A series of nanobody variants against a NIPSNAP family protein

The target was a NIPSNAP family protein from Burkholderiales: MPHERNDKAAMKLVEVRTYRLKPDCAERFIAAVHMALPLVRASGMDVVAFGRSDHEHESFFLIRAFDSREQLVAQQDAFYGSDAWRQGPRAGLIDCLDTYANTLLWLTEAAVDALRANHQV

The starting binder was a nanobody (VHH) of 119 residues: EVQLVESGGGLVQPGRSLTLSCAASGFTVSDYIMGWYRQAPGKQRELVAAIRNGRTKYADSVKGRFTISRDNAKNSIYLQMNSLRPEDTALYYCARSIDGWYSDDVDYWGQGTQVTVSS

Modelled complex:
Amino acid sequence: MPHERNDKAAMKLVEVRTYRLKPDCAERFIAAVHMALPLVRASGMDVVAFGRSDHEHESFFLIRAFDSREQLVAQQDAFYGSDAWRQGPRAGLIDCLDTYANTLLWLTEAAVDALRANHQV
Amino acid sequence: EVQLVESGGGLVQPGRSLTLSCAASGFTVSDYIMGWYRQAPGKQRELVAAIRNGRTKYADSVKGRFTISRDNAKNSIYLQMNSLRPEDTALYYCARSIDGWYSDDVDYWGQGTQVTVSS
């Protein structure tokens, strides 16, 4: 990570996660996500956006923002290990997944705010 | 297509060392939790070691003897196994996990490579 990014306008580490679903799972998946997102936020994670991806097959995206890779790991480990997640929406969400991908990139706070404003959850 | 291909298993004497390799394709290993699991005959599959973003976890039974590592350029993970014991005999699996360190968080398993420790 270049140190000059730490000396400029406040930057956020942004995770763009895309989900490809199994056939006929969108309603179940969305229901599980709607149960999960309040829990994700309550754990301290910044959920920037969630929505349907413009693909021929059923696909969705989740965008989260963090101050650092260290914070990302700590917050995600805490949440995904929690009883609220594991005994709650996890099964409904995981059962619907065909595959997923994660992309990590650094964006300014202004760019994150623009994404948030255009992709309200 | 996601693939995990293990190699490096074999028959070794107690006290010797062995290195397992897992070559990944279809995704970038540094973006996921990657792990080694093992299953001895008649036993449950158990976590041996896992790595995420520089953080590592080890089963108590292998701490100090085994080391997991990652080579991003080769898109691979490794398990260095030192001071091998007969109880380390098992089929060893490379695994990719979504979001968690538990076996039910694994979404892709390799085929496995056999490690046998006996005189």

The site on the target took in helix residues R69, E70, L72, V73, Q76, D77, Y80, R86, R90 and I94, strand residues R17, Y100, A101 and L104, and loop residue L97. Numbering runs sequentially along each chain, not by an antibody scheme. Below, residues belong to the binder unless marked as the target's, and CDR1 to CDR3 are its three variable loops.

All structures and binding outcomes here were predicted by computation, and none was measured. Each round placed one mutation in the incumbent, the best design so far. The first incumbent, the starting design, could not be placed on the target with confidence, so its contacts were unknown.

Round 1 tried Y32R, exchanging an aromatic ring in CDR1 for a positive charge. Once it was made, the predicted interaction with the target was undermined. The variant had no reliable pose either, so contacts could not explain the loss.

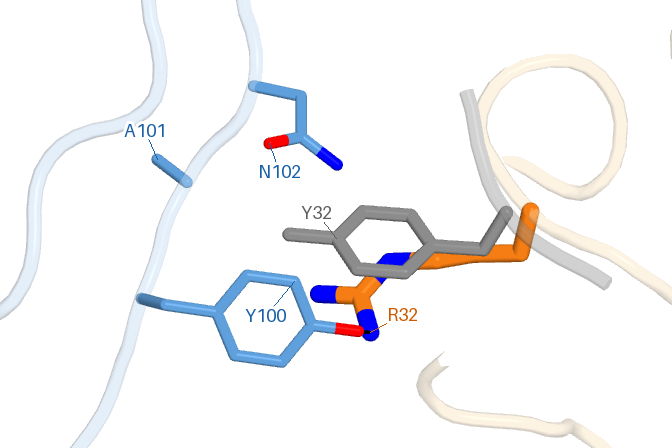
Y32R is shown with target Y100, A101 and N102, with the old side chain in gray, the new one in orange and target residues in blue. Only one of the repeated predictions is pictured each time, with dashes for its possible hydrogen bonds; the discussion ignores those that don't recur across predictions.

Round 2 removed an acidic side chain from CDR3 with D105G. It seemed that this mutation, placed in the incumbent, was unfavorable to predicted binding. The pose stayed uncertain, though the lost charge may have mattered.

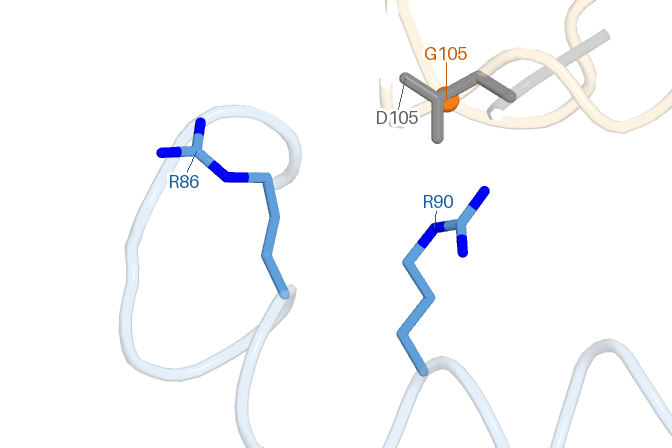
D105G is shown with target R86 and R90.

For round 3, consider I33V, which shortened a CDR1 side chain by one carbon and tended to leave modelled binding alone. V33 made no consistent contact with the target, which may explain the indifference. The incumbent kept I33.

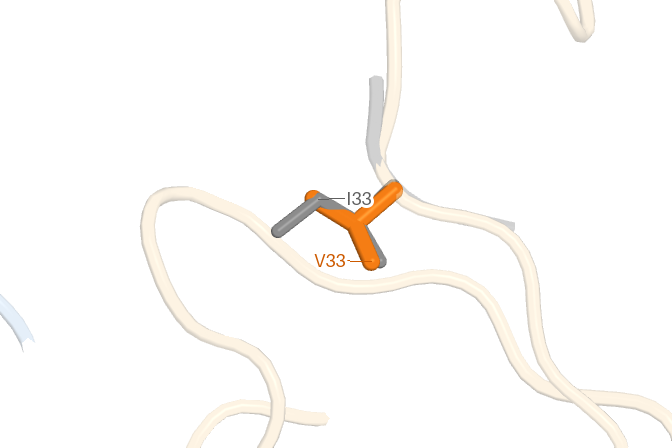
I33V is shown with no target residue near enough to draw.

Round 4 tried R96G at the start of CDR3. With the arginine gone, the computed interaction was weakened. No dependable pose emerged to show why.

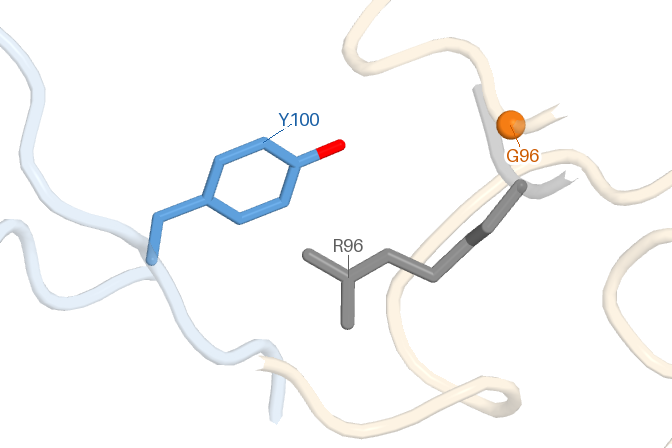
R96G is shown with target Y100.

Round 5 returned to CDR1 with Y32I, offering a branched hydrophobic side chain. This appeared unfavorable to predicted binding, and the pose remained unresolved. Since arginine had also fallen short, the position may have preferred an aromatic ring.

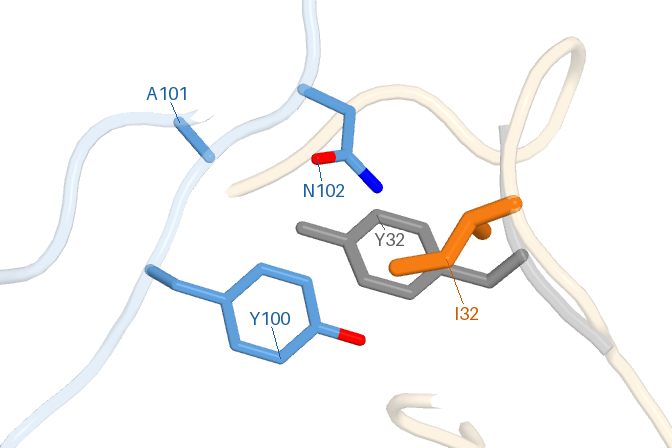
Y32I is shown with target Y100, A101 and N102.

Round 6 brought D104A, which cut a CDR3 aspartate back to a methyl group and tended to worsen modelled binding. Loss of negative charge was again a possible cause, with no trustworthy contacts to confirm it.

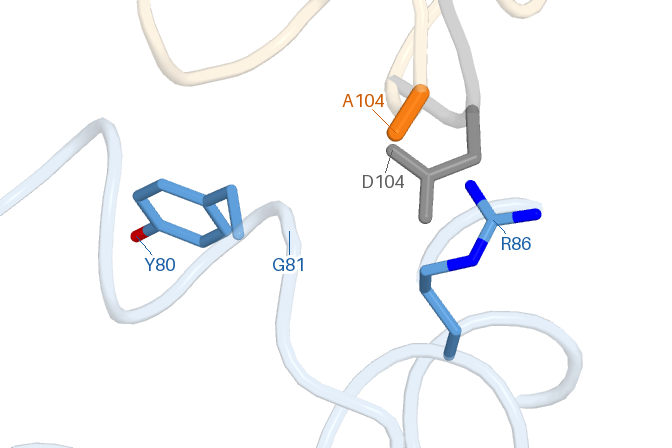
D104A is shown with target Y80, G81 and R86, the old binder laid onto the new pose.

In round 7, I98D put an acid in place of a hydrophobic CDR3 residue. Once it was made, the predicted interaction suffered. The placement was still uncertain, but extra negative charge evidently did not help everywhere in this loop.

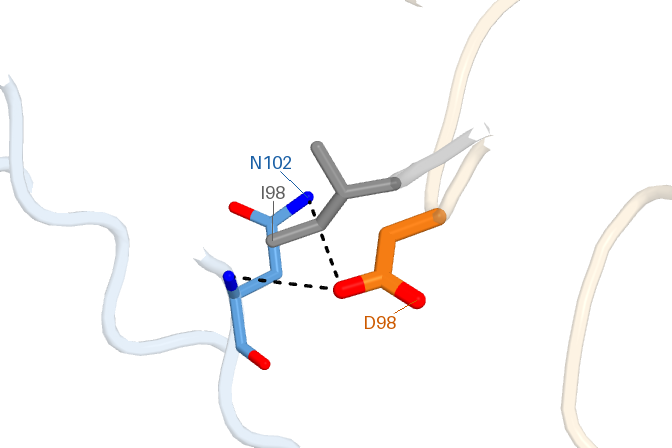
I98D is shown with target N102, the old binder laid onto the new pose.

Round 8 tried R52K, a conservative exchange in CDR2. It seemed unfavorable to computed binding and gave no reliable pose. Lysine kept the positive charge, so arginine's reach or its broad hydrogen-bonding tip may have counted.

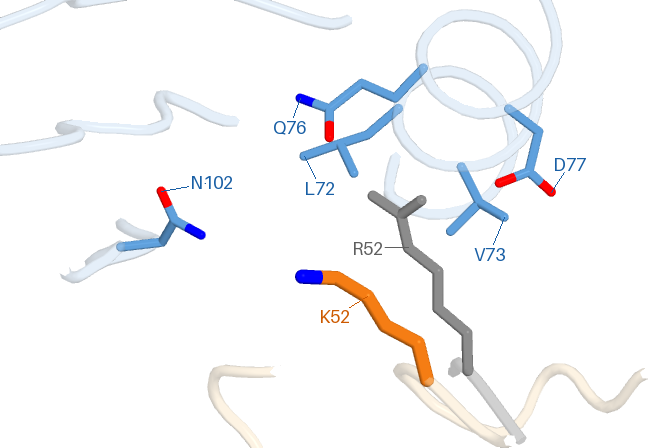
R52K is shown with target L72, V73, Q76, D77 and N102.

For round 9, consider D99G, which stripped another aspartate from CDR3 and tended to worsen predicted binding. Without a settled pose, lost charge could not be told apart from added flexibility. The starting design remained the incumbent.

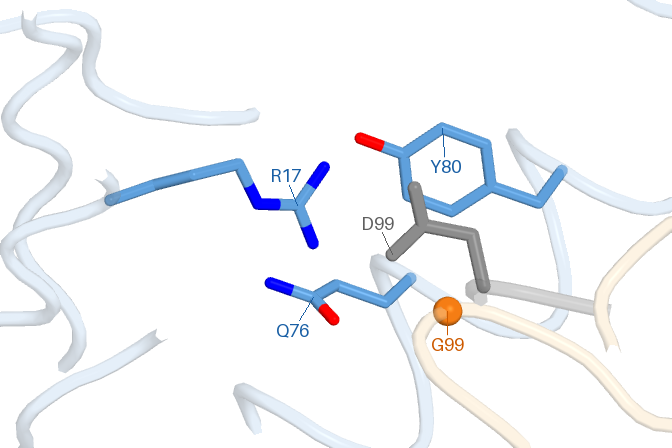
D99G is shown with target R17, Q76 and Y80.

Round 10 tried R55F, replacing a CDR2 arginine whose contacts were unknown. Once it was made, the predicted interaction was strengthened, and the variant became the incumbent. The binder now had a defined pose, with F55 lying against target E70 and V73. The ring probably suited the nonpolar surface formed by the valine and the carbon stem of the glutamate.

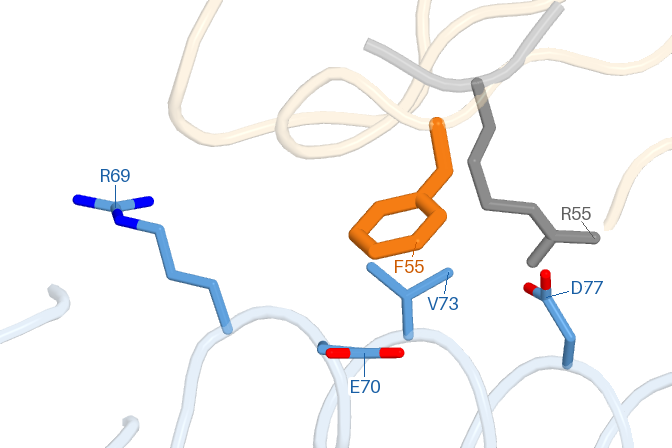
R55F is shown with target R69, E70, V73 and D77.

Round 11 tried R52G. In the incumbent, R52 rested on target V73 and Q76, hydrogen-bonded to that glutamine and formed a salt bridge with target D77. The mutation seemed strongly unfavorable to predicted binding. The variant could no longer be placed with confidence, which, together with the lysine result, suggested that arginine served as a specific anchor.

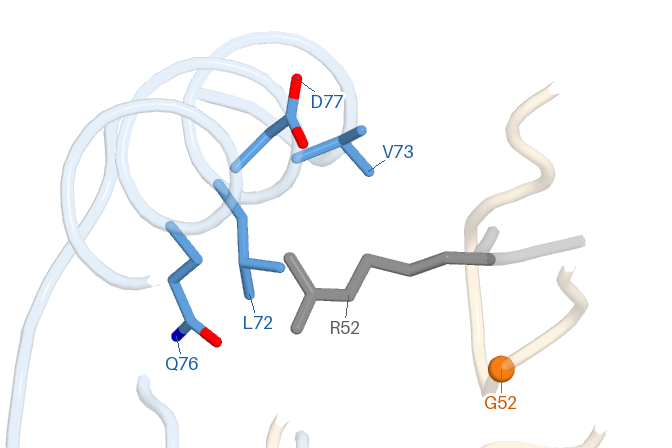
R52G is shown with target L72, V73, Q76 and D77.

For round 12, consider D105S, which removed a carboxylate that formed salt bridges with target R86 and R90. Modelled binding became far worse, and the pose was again uncertain. Serine is polar but, like the glycine tried earlier, uncharged, so these arginines probably called for an acidic partner.

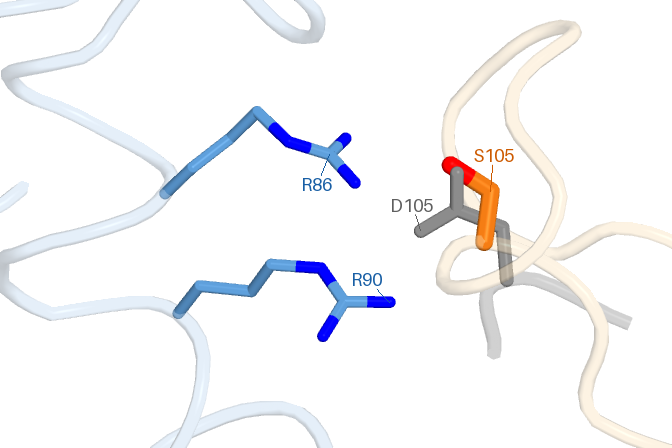
D105S is shown with target R86 and R90.

Round 13 tried D107N in CDR3, where the aspartate lay against target Y100 and hydrogen-bonded to it. Once the acid became an amide, the predicted interaction was undermined. N107 held no steady contact, and a new one between F55 and target R69 did not make up the difference. A carboxylate was probably the better acceptor for a hydrogen bond from the tyrosine.

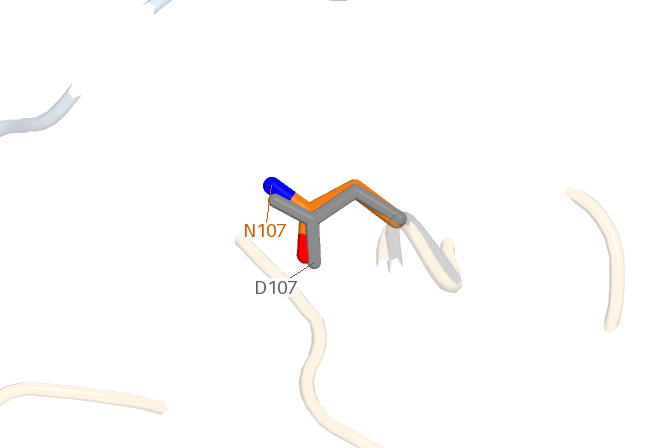
D107N is shown with the old binder laid onto the new pose and no target residue near enough to draw.

Round 14 tried N53L in CDR2, where the asparagine leaned on target R69. It seemed that the leucine was favorable to predicted binding, and it joined F55 in a new incumbent. L53 nestled among target R69, L72, V73 and L104, while F55 also reached target R69. A nonpolar side chain presumably filled this largely hydrophobic patch better than an amide did.

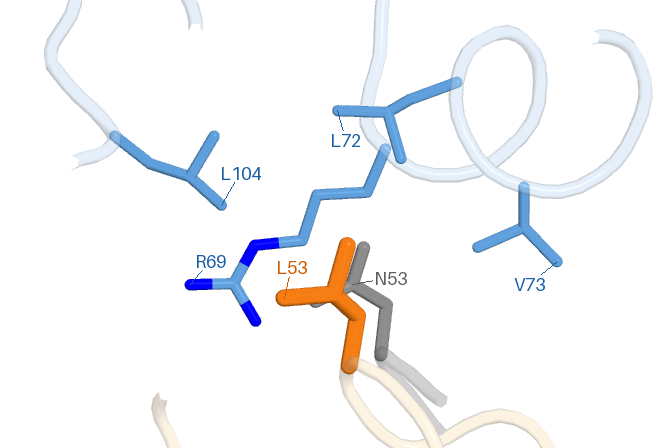
N53L is shown with target R69, L72, V73 and L104.

For round 15, consider W101Y, at a CDR3 tryptophan that sat against target D77 and hydrogen-bonded to it. The mutation greatly improved modelled binding and was carried forward with L53 and F55. Y101 made the same kinds of contact with the same aspartate, so the contacts did not explain the gain. Possibly the smaller ring fitted more easily, or its hydroxyl was better positioned.

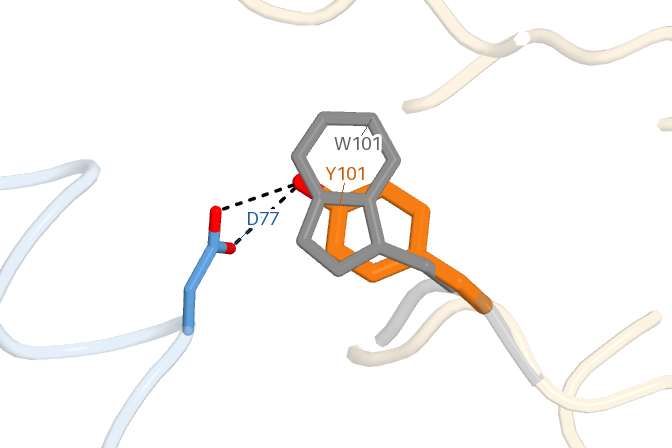
W101Y is shown with target D77.

Round 16 tried D31N at a CDR1 position with no consistent target contact. Once it was made, the predicted interaction stayed about as it was in the incumbent, which was retained. N31 only grazed target N102, as might be expected at the rim of an interface.

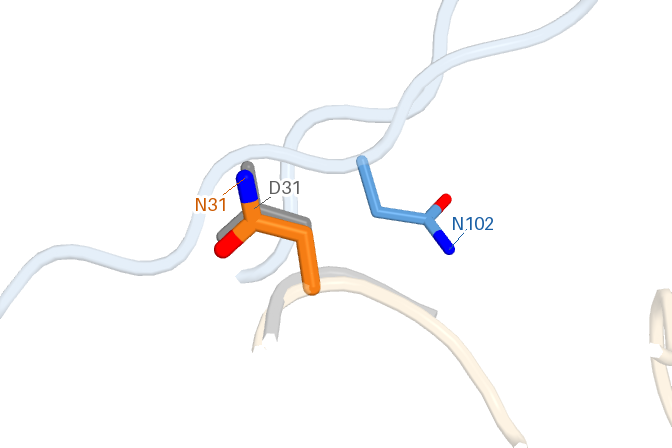
D31N is shown with target N102.

Round 17 tried D104Q. The aspartate formed salt bridges with target R86 and R90, as well as a backbone hydrogen bond to the latter. The mutation appeared unfavorable to computed binding and was dropped. Q104 merely brushed target R86, and D105 lost its salt bridge to target R90. D99 also gave up its salt bridge with target R17, gaining one with target R90 and a hydrogen bond to target W85. Since alanine had also done worse, the charge at 104 probably helped hold the loop's network of ion pairs in place.

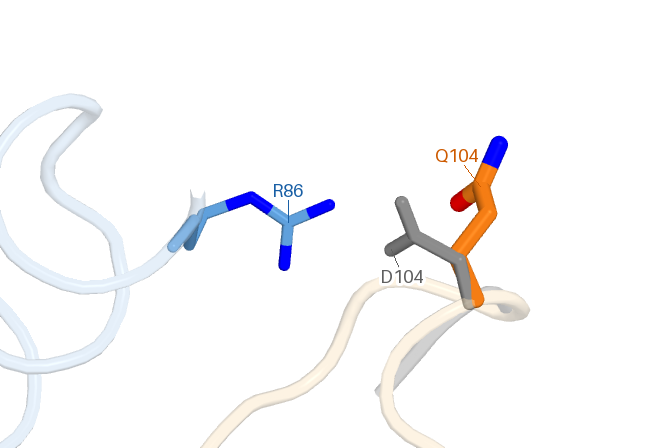
D104Q is shown with target R86, the old binder laid onto the new pose.

For round 18, consider R96W, at an arginine that made only glancing contact with target Y100. Predicted binding became far worse, and the incumbent stood. W96 found no lasting contact, R52 lost its packing against target V73, and D104 lost its salt bridge to target R86. D99 again left target R17 for target R90 and W85. With glycine also disfavored, R96 may have supported the shape of CDR3 in a way that neither replacement could.

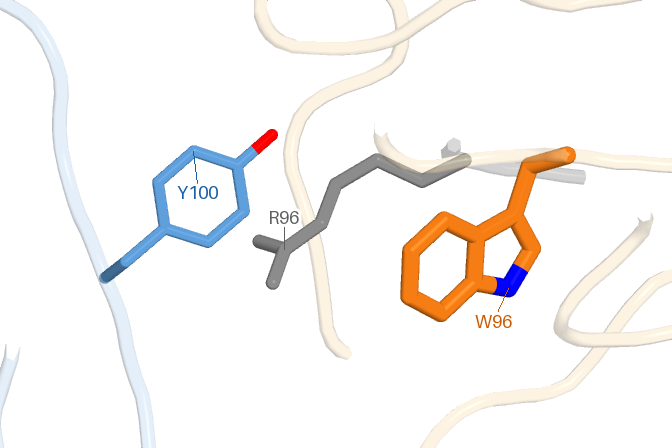
R96W is shown with target Y100.

The best design overall carried N53L, R55F and W101Y. It ranked far above the start in predicted binding, and its interface was modelled with confidence.

Its sequence was: EVQLVESGGGLVQPGRSLTLSCAASGFTVSDYIMGWYRQAPGKQRELVAAIRLGFTKYADSVKGRFTISRDNAKNSIYLQMNSLRPEDTALYYCARSIDGYYSDDVDYWGQGTQVTVSS

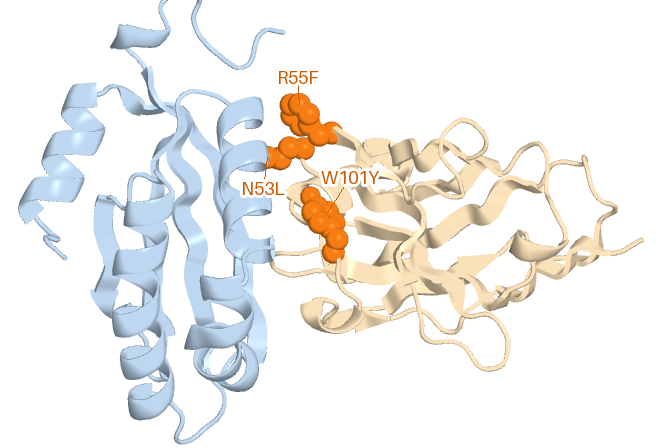
The whole final complex is shown with the target in pale blue, the binder in pale orange and the side chains that differ from the start as orange spheres.

In CDR2, the predictions favored hydrophobic side chains beside a polar anchor. Leucine at 53 covered target L72, V73 and L104, and phenylalanine at 55 covered target R69, E70 and V73. Arginine at 52 engaged target Q76 and D77, and it was preferred to lysine or glycine despite lying near the like charge of target R17.

In CDR3, they favored aspartates facing the target's arginines, with D99 paired to target R17, and D104 and D105 to target R86 and R90. Tyrosine was much preferred to tryptophan at 101, against target D77, while Y102, which was never varied, lay on target R86. Target Y100 formed another hub, receiving hydrogen bonds from D107 and the S97 backbone, and packing from Y32 of CDR1 and from I98, which also met target I94.

The changes to avoid, on these predictions, were neutralizing the aspartates at 99, 104, 105 or 107, putting an acid at 98, giving up the ring at 32, and replacing R52 or R96, even though the latter hardly touched the target. Conservative changes at 31 and 33 made little difference. The favored binder set nonpolar side chains on the patch around target V73, matched the target's arginines with acids, and kept its contacts with target D77 and Y100.